# Fitting an antibody to a clostridial resolvase domain protein

How does an antibody grip a surface that is both oily and charged? This site on a resolvase domain protein from Clostridia mixes methionines and phenylalanines with lysines and an arginine. Burying the oily groups is favorable, but burying a charge is costly unless a partner replaces its water.

Target: MVQQKRAWLYCRIDAPEDKQGSLKGQEKELIDYAEQMGFEIIGISRDIGSGLNFKRNGIAEVSAAAAMGRMDALLITNISRIGRDTGKTIRFITMLYKMGIRIYSPAEGEIAALANEHNPFNKVQG

Starting antibody Fv: VH: QITLKESGPTLVKPTQTLTLTCTVSGFSVRHAIMHWIRQPPGKALEWLGVIYHHGNKDYNAAFMSRLTITKDNSKNQVVLTMNNMDPVDTATYYCARWDLFDFNFDYWGQGTLVTVSS VL: DIQMTQSPSSLSASVGDRVTITCKASQDISDLLAWYQQKPGKAPKLLIYDGDTLHTGVPDRFSGSGYGTDFTFTISSLQPEDIATYFCQQSDTDTITFGQGTKLEIK

Backbone model:
């Protein structure tokens, strides 16, 4: 925790002004969490669109920034913000963990993932 | 223009150590996820391992006792080292860039054939 | 490791024919499957990813379908330049595995 200072925030809604709250609402929650936990916010990415695939501009920004070594942590309100396809979401999270990036949510803290083929993901609520 | 080029010995003797270098231009290996893959003559491709942008590594379990992948960001190179070579290790060796977004290999080197024989 | 089994192992067809190749995974890989073309003496070239998505610049006579364990690759109208070996690749697990390939020849 103490060595992870740089955070990237990711927000997604399925459609403008959906019932899960606005992008601004998610963003505020994550900014408040980052300040509470002592993260430095390096970037914020946003998507309006389905979580069934990874062909979204905001998640592509996250991926590019991760590959460039710009972040230590990714902050999301819950794991469904990354994606709704369980297999792809788990694979993406596992890749981030192997890159040294940890994923946090305000409700759950660090979202655990094991980066190997024997235990790819088992504690999403935990 | 993106290019990957594998270089190193084309003939090694059994028990010797193979060292191959992948020289990259058109992107920085500092910011890439790089893999080594081989193809024995007439057989399927075999994944060997990966080095992530900040140096973490994963190896295929079948080879992990003999395999090391390193990189030199200043020379823009990725290096494969494989100990205790055997004739069954004769193959064309490729380096390839991983597409994190789409989960595939978007650029491959031309490959280098390494023959292991007495 | 996830075993990828392709069929047929070789195929001979005429220009203009519809060609179908299948790939079966030993366990559910959702749609984390790519198809590659490899011409003799050359590195593989990506054609299709996510099971059904055409890579940029690939002609639309190539297509893919499938989800879970059973995947199909199709060339709708075979062209002379399509002589190659075609193979699938799964990326659901850390250990990447490939199908054994299908050698396609023109009659």
């Amino acid at each position: 925790m103490v060595q992870q200072k740089r955070a990237w925030l990711y927000c997604r809604i399925d459609a403008p002004e959906d019932k899960q709250g606005s992008l601004k609402g998610q963003e505020k929650e994550l900014i408040d969490y980052a300040e509470q936990m002592g993260f430095e916010i390096i970037g914020i990415s946003r998507d309006i669109g389905s979580g069934l695939n990874f062909k979204r501009n905001g998640i592509a920004e996250v991926s590019a920034a991760a590959a460039m070594g710009r972040m230590d942590a990714l902050l999301i309100t819950n794991i469904s913000r990354i994606g709704r396809d369980t297999g792809k979401t788990i694979r993406f999270i596992t890749m981030l963990y192997k890159m040294g990036i940890r994923i946090y949510s305000p409700a759950e803290g660090e979202i655990a993932a094991l980066a190997n083929e024997h235990n790819p993901f088992n504690k999403v609520q935990g | 223009q993106i290019t990957l080029k594998e270089s190193g010995p084309t003939l090694v003797k059994p028990t010797q150590t193979l060292t191959l270098t992948c020289t990259v231009s058109g992107f920085s290996v500092r910011h890439a996820i790089m893999h080594w893959i081989r193809q024995p003559p007439g057989k399927a491709l075999e994944w060997l391992g990966v080095i992530y942008h900040h140096g973490n590594k994963d190896y295929n379990a079948a080879f992990m006792s003999r395999l090391t992948i390193t990189k030199d960001n200043s020379k823009n190179q990725v290096v494969l080292t494989m100990n205790n070579m055997d004739p069954v290790d004769t193959a064309t060796y490729y380096c390839a860039r991983w597409d994190l977004f789409d989960f595939n290999f978007d650029y491959w080197g031309q490959g280098t054939l390494v023959t292991v024989s007495s | 490791d996830i075993q990828m089994t392709q069929s047929p192992s070789s195929l001979s067809a005429s220009v203009g024919d519809r060609v179908t190749i299948t790939c079966k995974a030993s366990q559910d890989i959702s749609d984390l499957l790519a198809w590659y073309q490899q011409k003799p003496g050359k590195a593989p070239k990506l054609l299709i990813y996510d099971g059904d998505t055409l890579h940029t610049g690939v002609p639309d006579r190539f297509s893919g379908s499938g989800y879970g364990t059973d995947f199909t690759f199709t060339i709708s109208s075979l062209q002379p330049e399509d002589i190659a070996t075609y193979f699938c690749q799964q990326s659901d697990t850390d250990t990447i595995t490939f199908g054994q390939g299908t050698k396609l020849e023109i009659k």

All structures and outcomes here come from computation, and none has been checked at the bench. Numbering runs sequentially along each chain, without an antibody numbering scheme. Each step is compared with the working design, the best so far.

## Light-chain T93→V

Does a threonine hydroxyl matter here? The swap scores below the starting design. Threonine hydrogen-bonds to target R91 through its backbone, which valine could also do. The variant has no reliable pose, so contacts leave the loss unexplained.

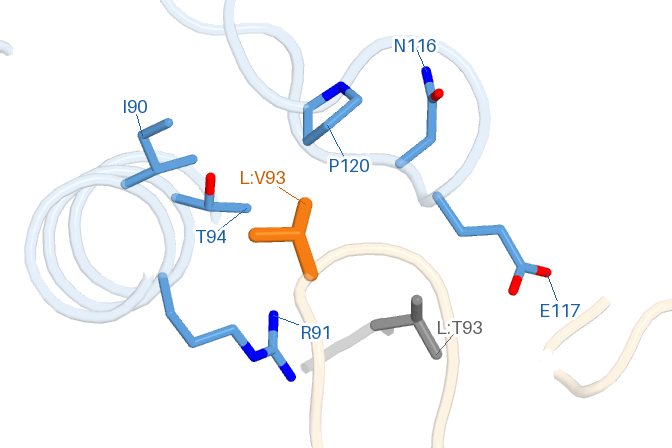
Light-chain T93→V laid onto the earlier pose, with the old side chain gray, the new orange, and target residues including R91 and E117 blue. Here and below, any dashes link polar atoms that lie close in one sampled model; the description keeps to bonds found in a majority of the models.

## Light-chain I96→E

Would an acid near target R91 help? The modelled interaction gets weaker. Isoleucine only grazes that arginine, and the variant cannot be placed with confidence. Glutamate may lose water without gaining a well-aligned partner.

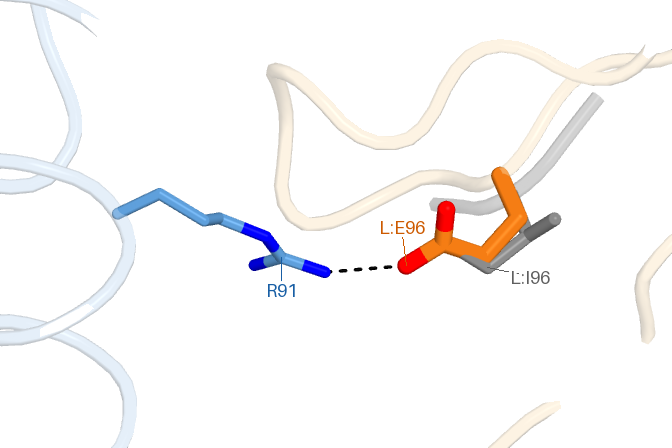
Light-chain I96→E beside target R91.

## Heavy-chain H54→L / light-chain T93→W

What if two polar side chains turn hydrophobic? The pair scores below the working design. Histidine packed against target M99 and bonded to its backbone, while threonine's backbone bonded to target R91. Leucine cannot make histidine's bond and tryptophan may crowd its neighbors, but the pose is uncertain and neither swap is isolated.

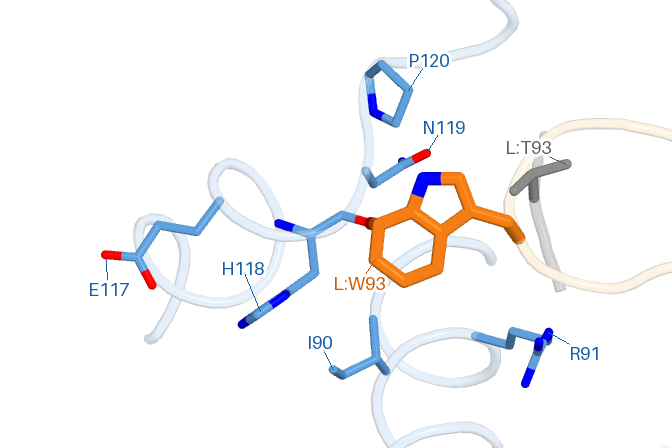
Light-chain T93→W near target R91, E117 and H118.

## Heavy-chain N56→W

Can a broad ring replace a small amide? The predicted interaction weakens. Asparagine hydrogen-bonded to the backbone of target K98. Losing that bond or adding bulk could be responsible, though no dependable pose shows which.

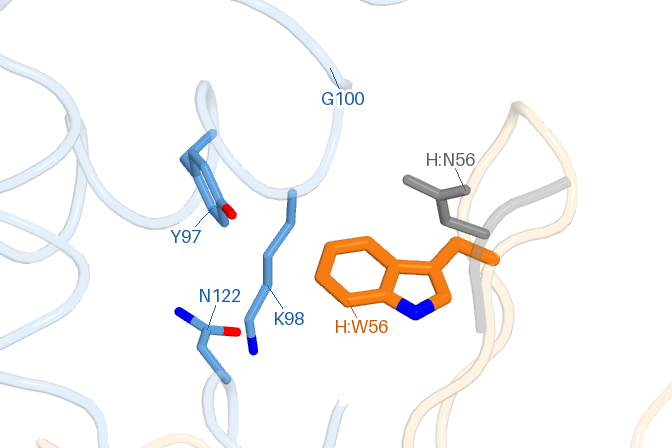
Heavy-chain N56→W near target Y97, K98 and G100.

## Light-chain D50→L / S91→Q

What comes of removing an acid and lengthening a serine? This variant scores lower. Aspartate formed salt bridges with target K55 and K88, and serine's backbone bonded to target R91. Lost charge pairing is a plausible cause, but the swaps come together and the new arrangement is unclear.

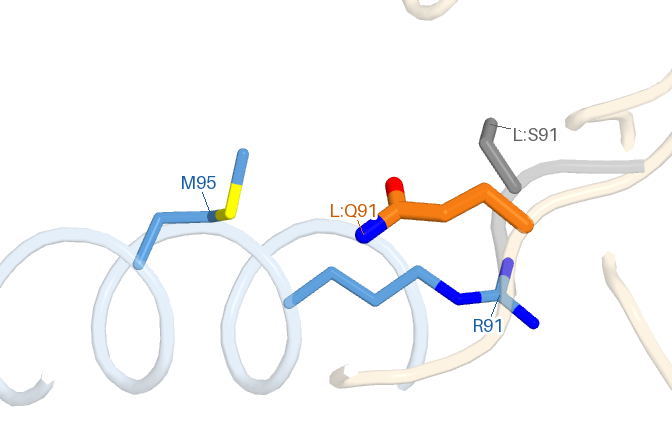
Light-chain S91→Q with target R91 and M95.

## Light-chain T95→S

Does a single methyl group count? Without it, the modelled interaction is weaker. Threonine has no consistent target contact and the variant has no trustworthy pose, so contacts offer no explanation.

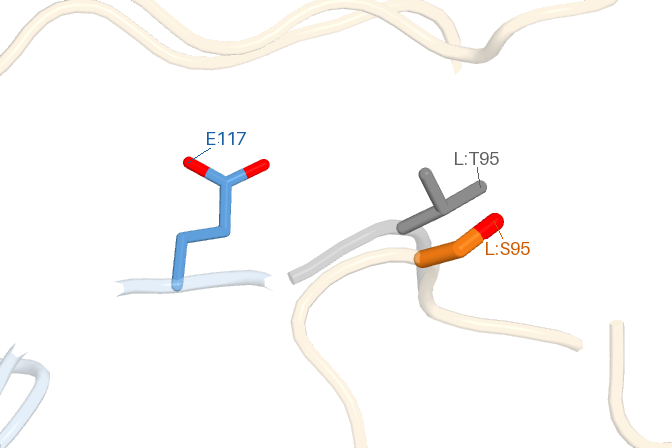
Light-chain T95→S with target E117.

## Heavy-chain F101→E / F103→D

Could acids in CDR-H3 suit the nearby positive charges? Together they score below the working design, which is still the starting sequence. Heavy-chain F101 lay against target F54, K55, I59 and A60, and heavy-chain F103 against target R91 and F92. The new pose is uncertain, but charges probably suit this largely oily patch poorly.

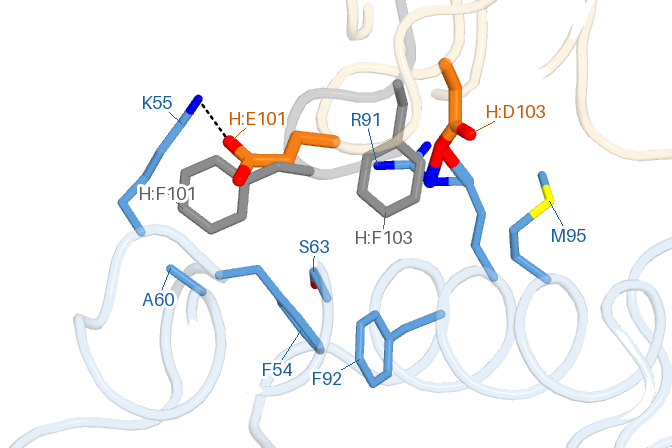
Heavy-chain F101→E / F103→D among target F54, K55, R91 and F92.

## Heavy-chain F101→L

How about a smaller side chain that stays hydrophobic? The modelled interaction gets far stronger, and this becomes the working design. Leucine keeps target F54, I59 and A60, gives up K55, and reaches S63 and F92. Neighboring heavy-chain L100 also meets target F92.

The gain comes although heavy-chain H31 and N56 lose hydrogen bonds to the target backbone. A branched side chain may settle into this patch better than a flat ring.

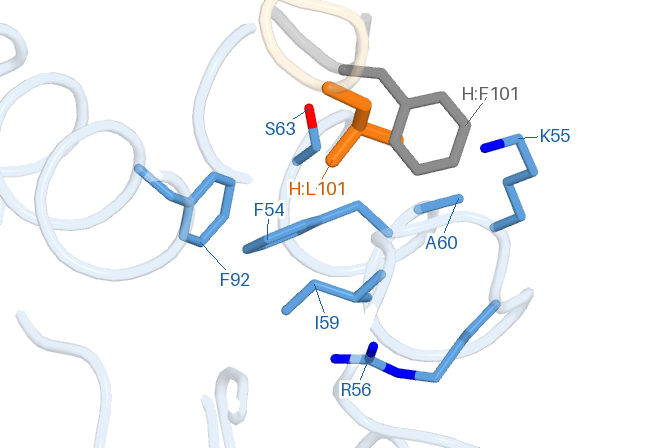
Heavy-chain F101→L among target F54, I59, A60, S63 and F92.

## Heavy-chain H53→N

What does an amide do in place of this ring? It scores above the working design and is carried forward. Histidine bonded to the backbone of target A66 and packed against A67 and M99. Asparagine bonds to both alanine backbones, with less contact to target M99, suggesting that its amide suits this exposed main chain.

Elsewhere, heavy-chain N56 regains its bond to target K98 and heavy-chain Y52 meets target M95, while heavy-chain L101 loses target F92.

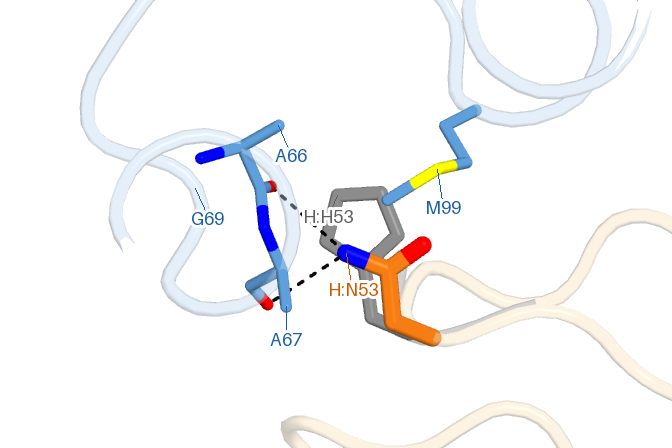
Heavy-chain H53→N with target A66, A67 and M99.

## Light-chain S91→Y

Would an aromatic ring serve here? The predicted interaction gets weaker, so serine stays. The backbone bond to target R91 survives, but light-chain D31 loses its packing against target K88, light-chain D50 its salt bridge to that lysine, and light-chain Y67 its bond to target D85. The bulk may displace these neighbors.

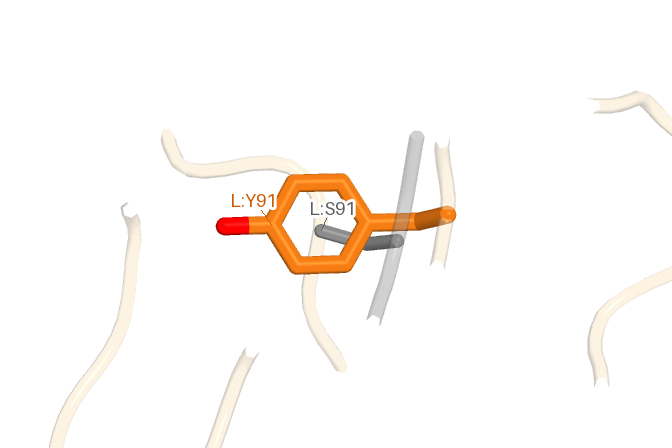
Light-chain S91→Y, with no target residue close enough to draw.

## Heavy-chain H54→N / light-chain D92→Y

What if one chain loses a ring while the other gains one? The modelled interaction strengthens, and both swaps join the working design. Histidine by now only brushed target M99, whereas asparagine packs against it and bonds to the backbones of target K98 and M99. Aspartate skimmed target G87 and R91, whereas tyrosine rests on target G87 and N116, bonding to the latter through its own backbone.

Light-chain S30 also gains a bond to target D85, and light-chain T93 and D94 reach target E117, though heavy-chain Y52 leaves target M95. Either swap, or both, could supply the gain.

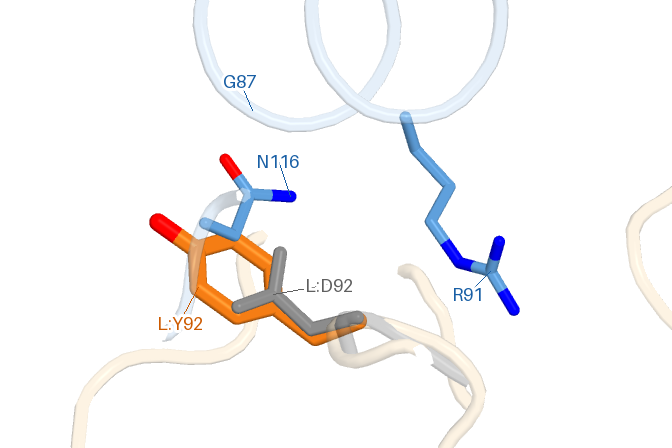
Light-chain D92→Y with target G87, R91 and N116.

## Light-chain T93→V in a changed setting

How does valine fare beside the new tyrosine? It scores level with the working design, and threonine stays. Valine keeps the backbone bond to target R91 and the contact with E117, adding target N116. The same swap scored lower earlier, so its cost appears to depend on its surroundings.

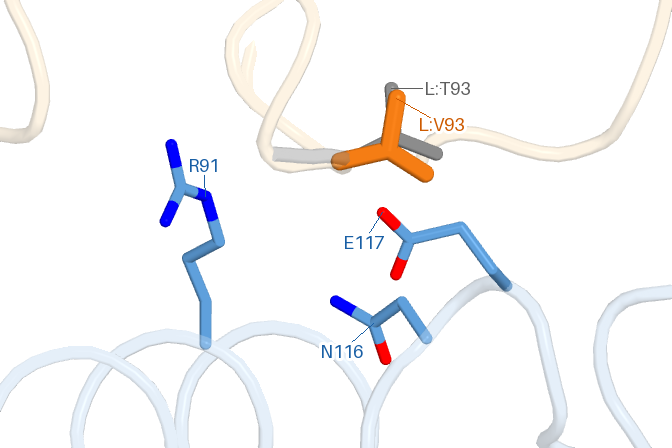
Light-chain T93→V with target R91, N116 and E117.

## Light-chain I96→V

What does trimming this isoleucine do? The modelled interaction hardly changes, and the swap is not kept. Both residues just graze target R91. Given the glutamate result, staying nonpolar may matter more than exact size.

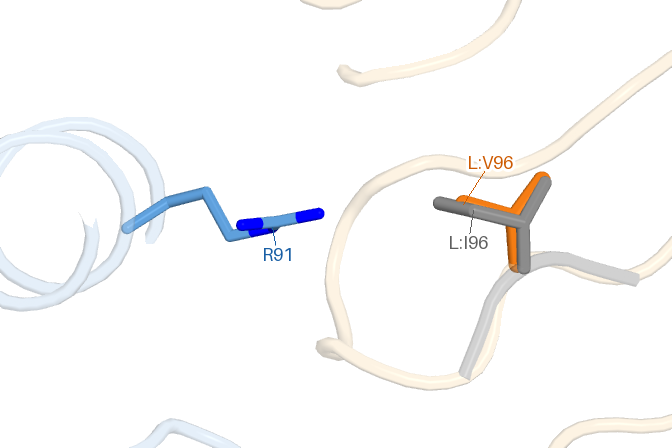
Light-chain I96→V beside target R91.

## Heavy-chain L100→I

Does it matter where the side chain branches? The two score about alike, so leucine remains. Isoleucine holds target F92 and M95 but loses S63 and M99. Heavy-chain L101 regains target F92, which may compensate.

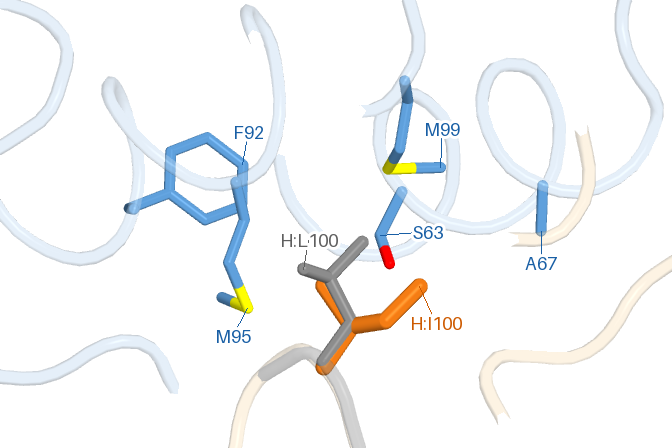
Heavy-chain L100→I among target S63, F92, M95 and M99.

## Heavy-chain L100→T / L101→W

Can a small residue and a large one replace two leucines? They score below the working design and are dropped. Threonine retains only target M95, while tryptophan touches target S63 and F92 but leaves F54, I59 and A60. Heavy-chain N53 also stops packing against target A67. Poorer hydrophobic coverage is the likely cause, though neither swap can be blamed alone.

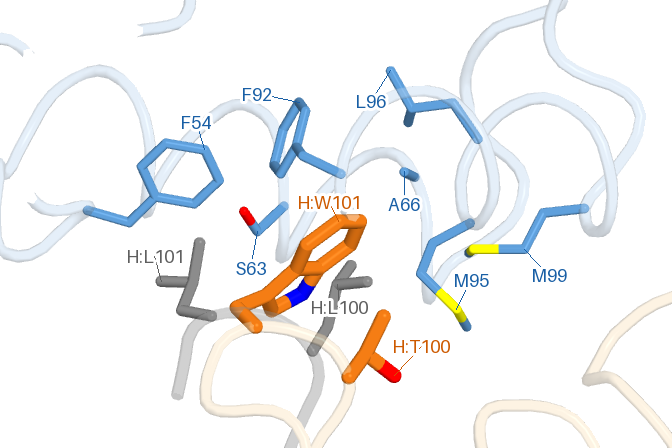
Heavy-chain L100→T / L101→W among target F54, S63, F92 and M95.

## Heavy-chain I33→F

What does a larger hydrophobe in CDR-H1 bring? Predicted strength stays about the same, and isoleucine is retained. Phenylalanine packs against target M95 and M99, which isoleucine scarcely reached, and heavy-chain H31 gains target A67. However, heavy-chain D58, W98 and L100 lose packing against target K98, M95 and S63, respectively. Gains and losses seem to cancel.

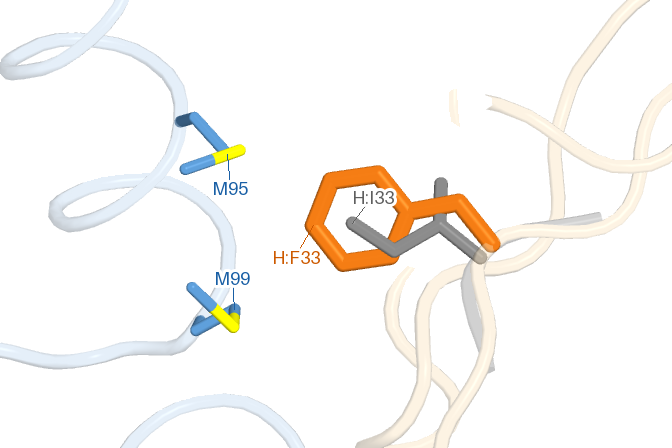
Heavy-chain I33→F with target M95 and M99.

## Light-chain S91→G

What happens with no side chain at all? The variant scores on a par with the working design, which stays unchanged. Glycine makes the same backbone bond to target R91, while heavy-chain L101 gains target F92 and light-chain D94 loses packing against target E117. Set beside tyrosine, this suggests that smallness matters more than the hydroxyl.

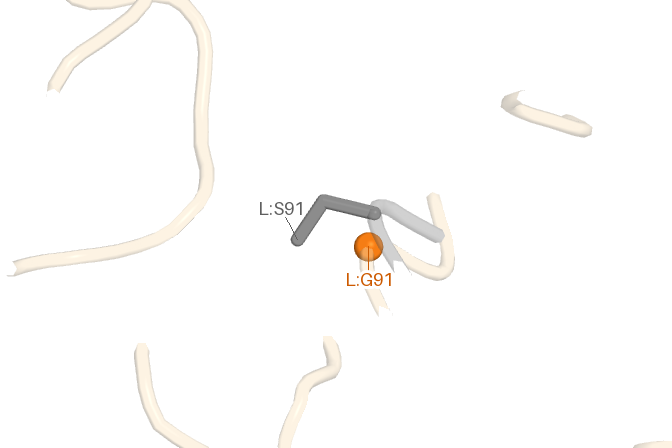
Light-chain S91→G, with no target residue within drawing range.

## What does this target want from a binder?

The best design carries heavy-chain H53→N / H54→N / F101→L and light-chain D92→Y. It scores far above the start, and its interface is predicted with confidence.

Final sequence: VH: QITLKESGPTLVKPTQTLTLTCTVSGFSVRHAIMHWIRQPPGKALEWLGVIYNNGNKDYNAAFMSRLTITKDNSKNQVVLTMNNMDPVDTATYYCARWDLLDFNFDYWGQGTLVTVSS VL: DIQMTQSPSSLSASVGDRVTITCKASQDISDLLAWYQQKPGKAPKLLIYDGDTLHTGVPDRFSGSGYGTDFTFTISSLQPEDIATYFCQQSYTDTITFGQGTKLEIK

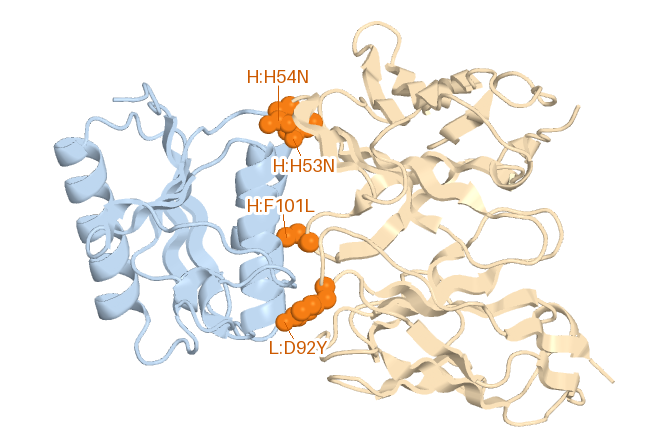
The whole final complex, with the target pale blue, the binder pale orange and side chains that differ from the start as orange spheres.

At the center, the predictions favor hydrophobic side chains of fitting size. Heavy-chain W98, L100, L101 and F103 together cover target F54, I59, F92, M95 and M99. Leucine at heavy-chain 101 is the clearest preference, while heavy-chain 100 accepts leucine or isoleucine.

Around that center, they favor compact amides and complementary charges. Heavy-chain N53, N54 and N56 bond to the target backbone at A66, A67, K98 and M99. Light-chain D31, D50 and D94 and heavy-chain D58 pair with the target's K55, K88, R91 and K98. Light-chain Y92 extends the interface to target N116, although its contribution cannot be separated from that of heavy-chain N54.

The predictions argue against bulk at light-chain 91 or heavy-chain 56, and against an acid at light-chain 96. Less directly, paired swaps warn against putting acids in the hydrophobic tip of CDR-H3 or removing the charge of light-chain D50. A new contact is best judged together with whatever its neighbors give up.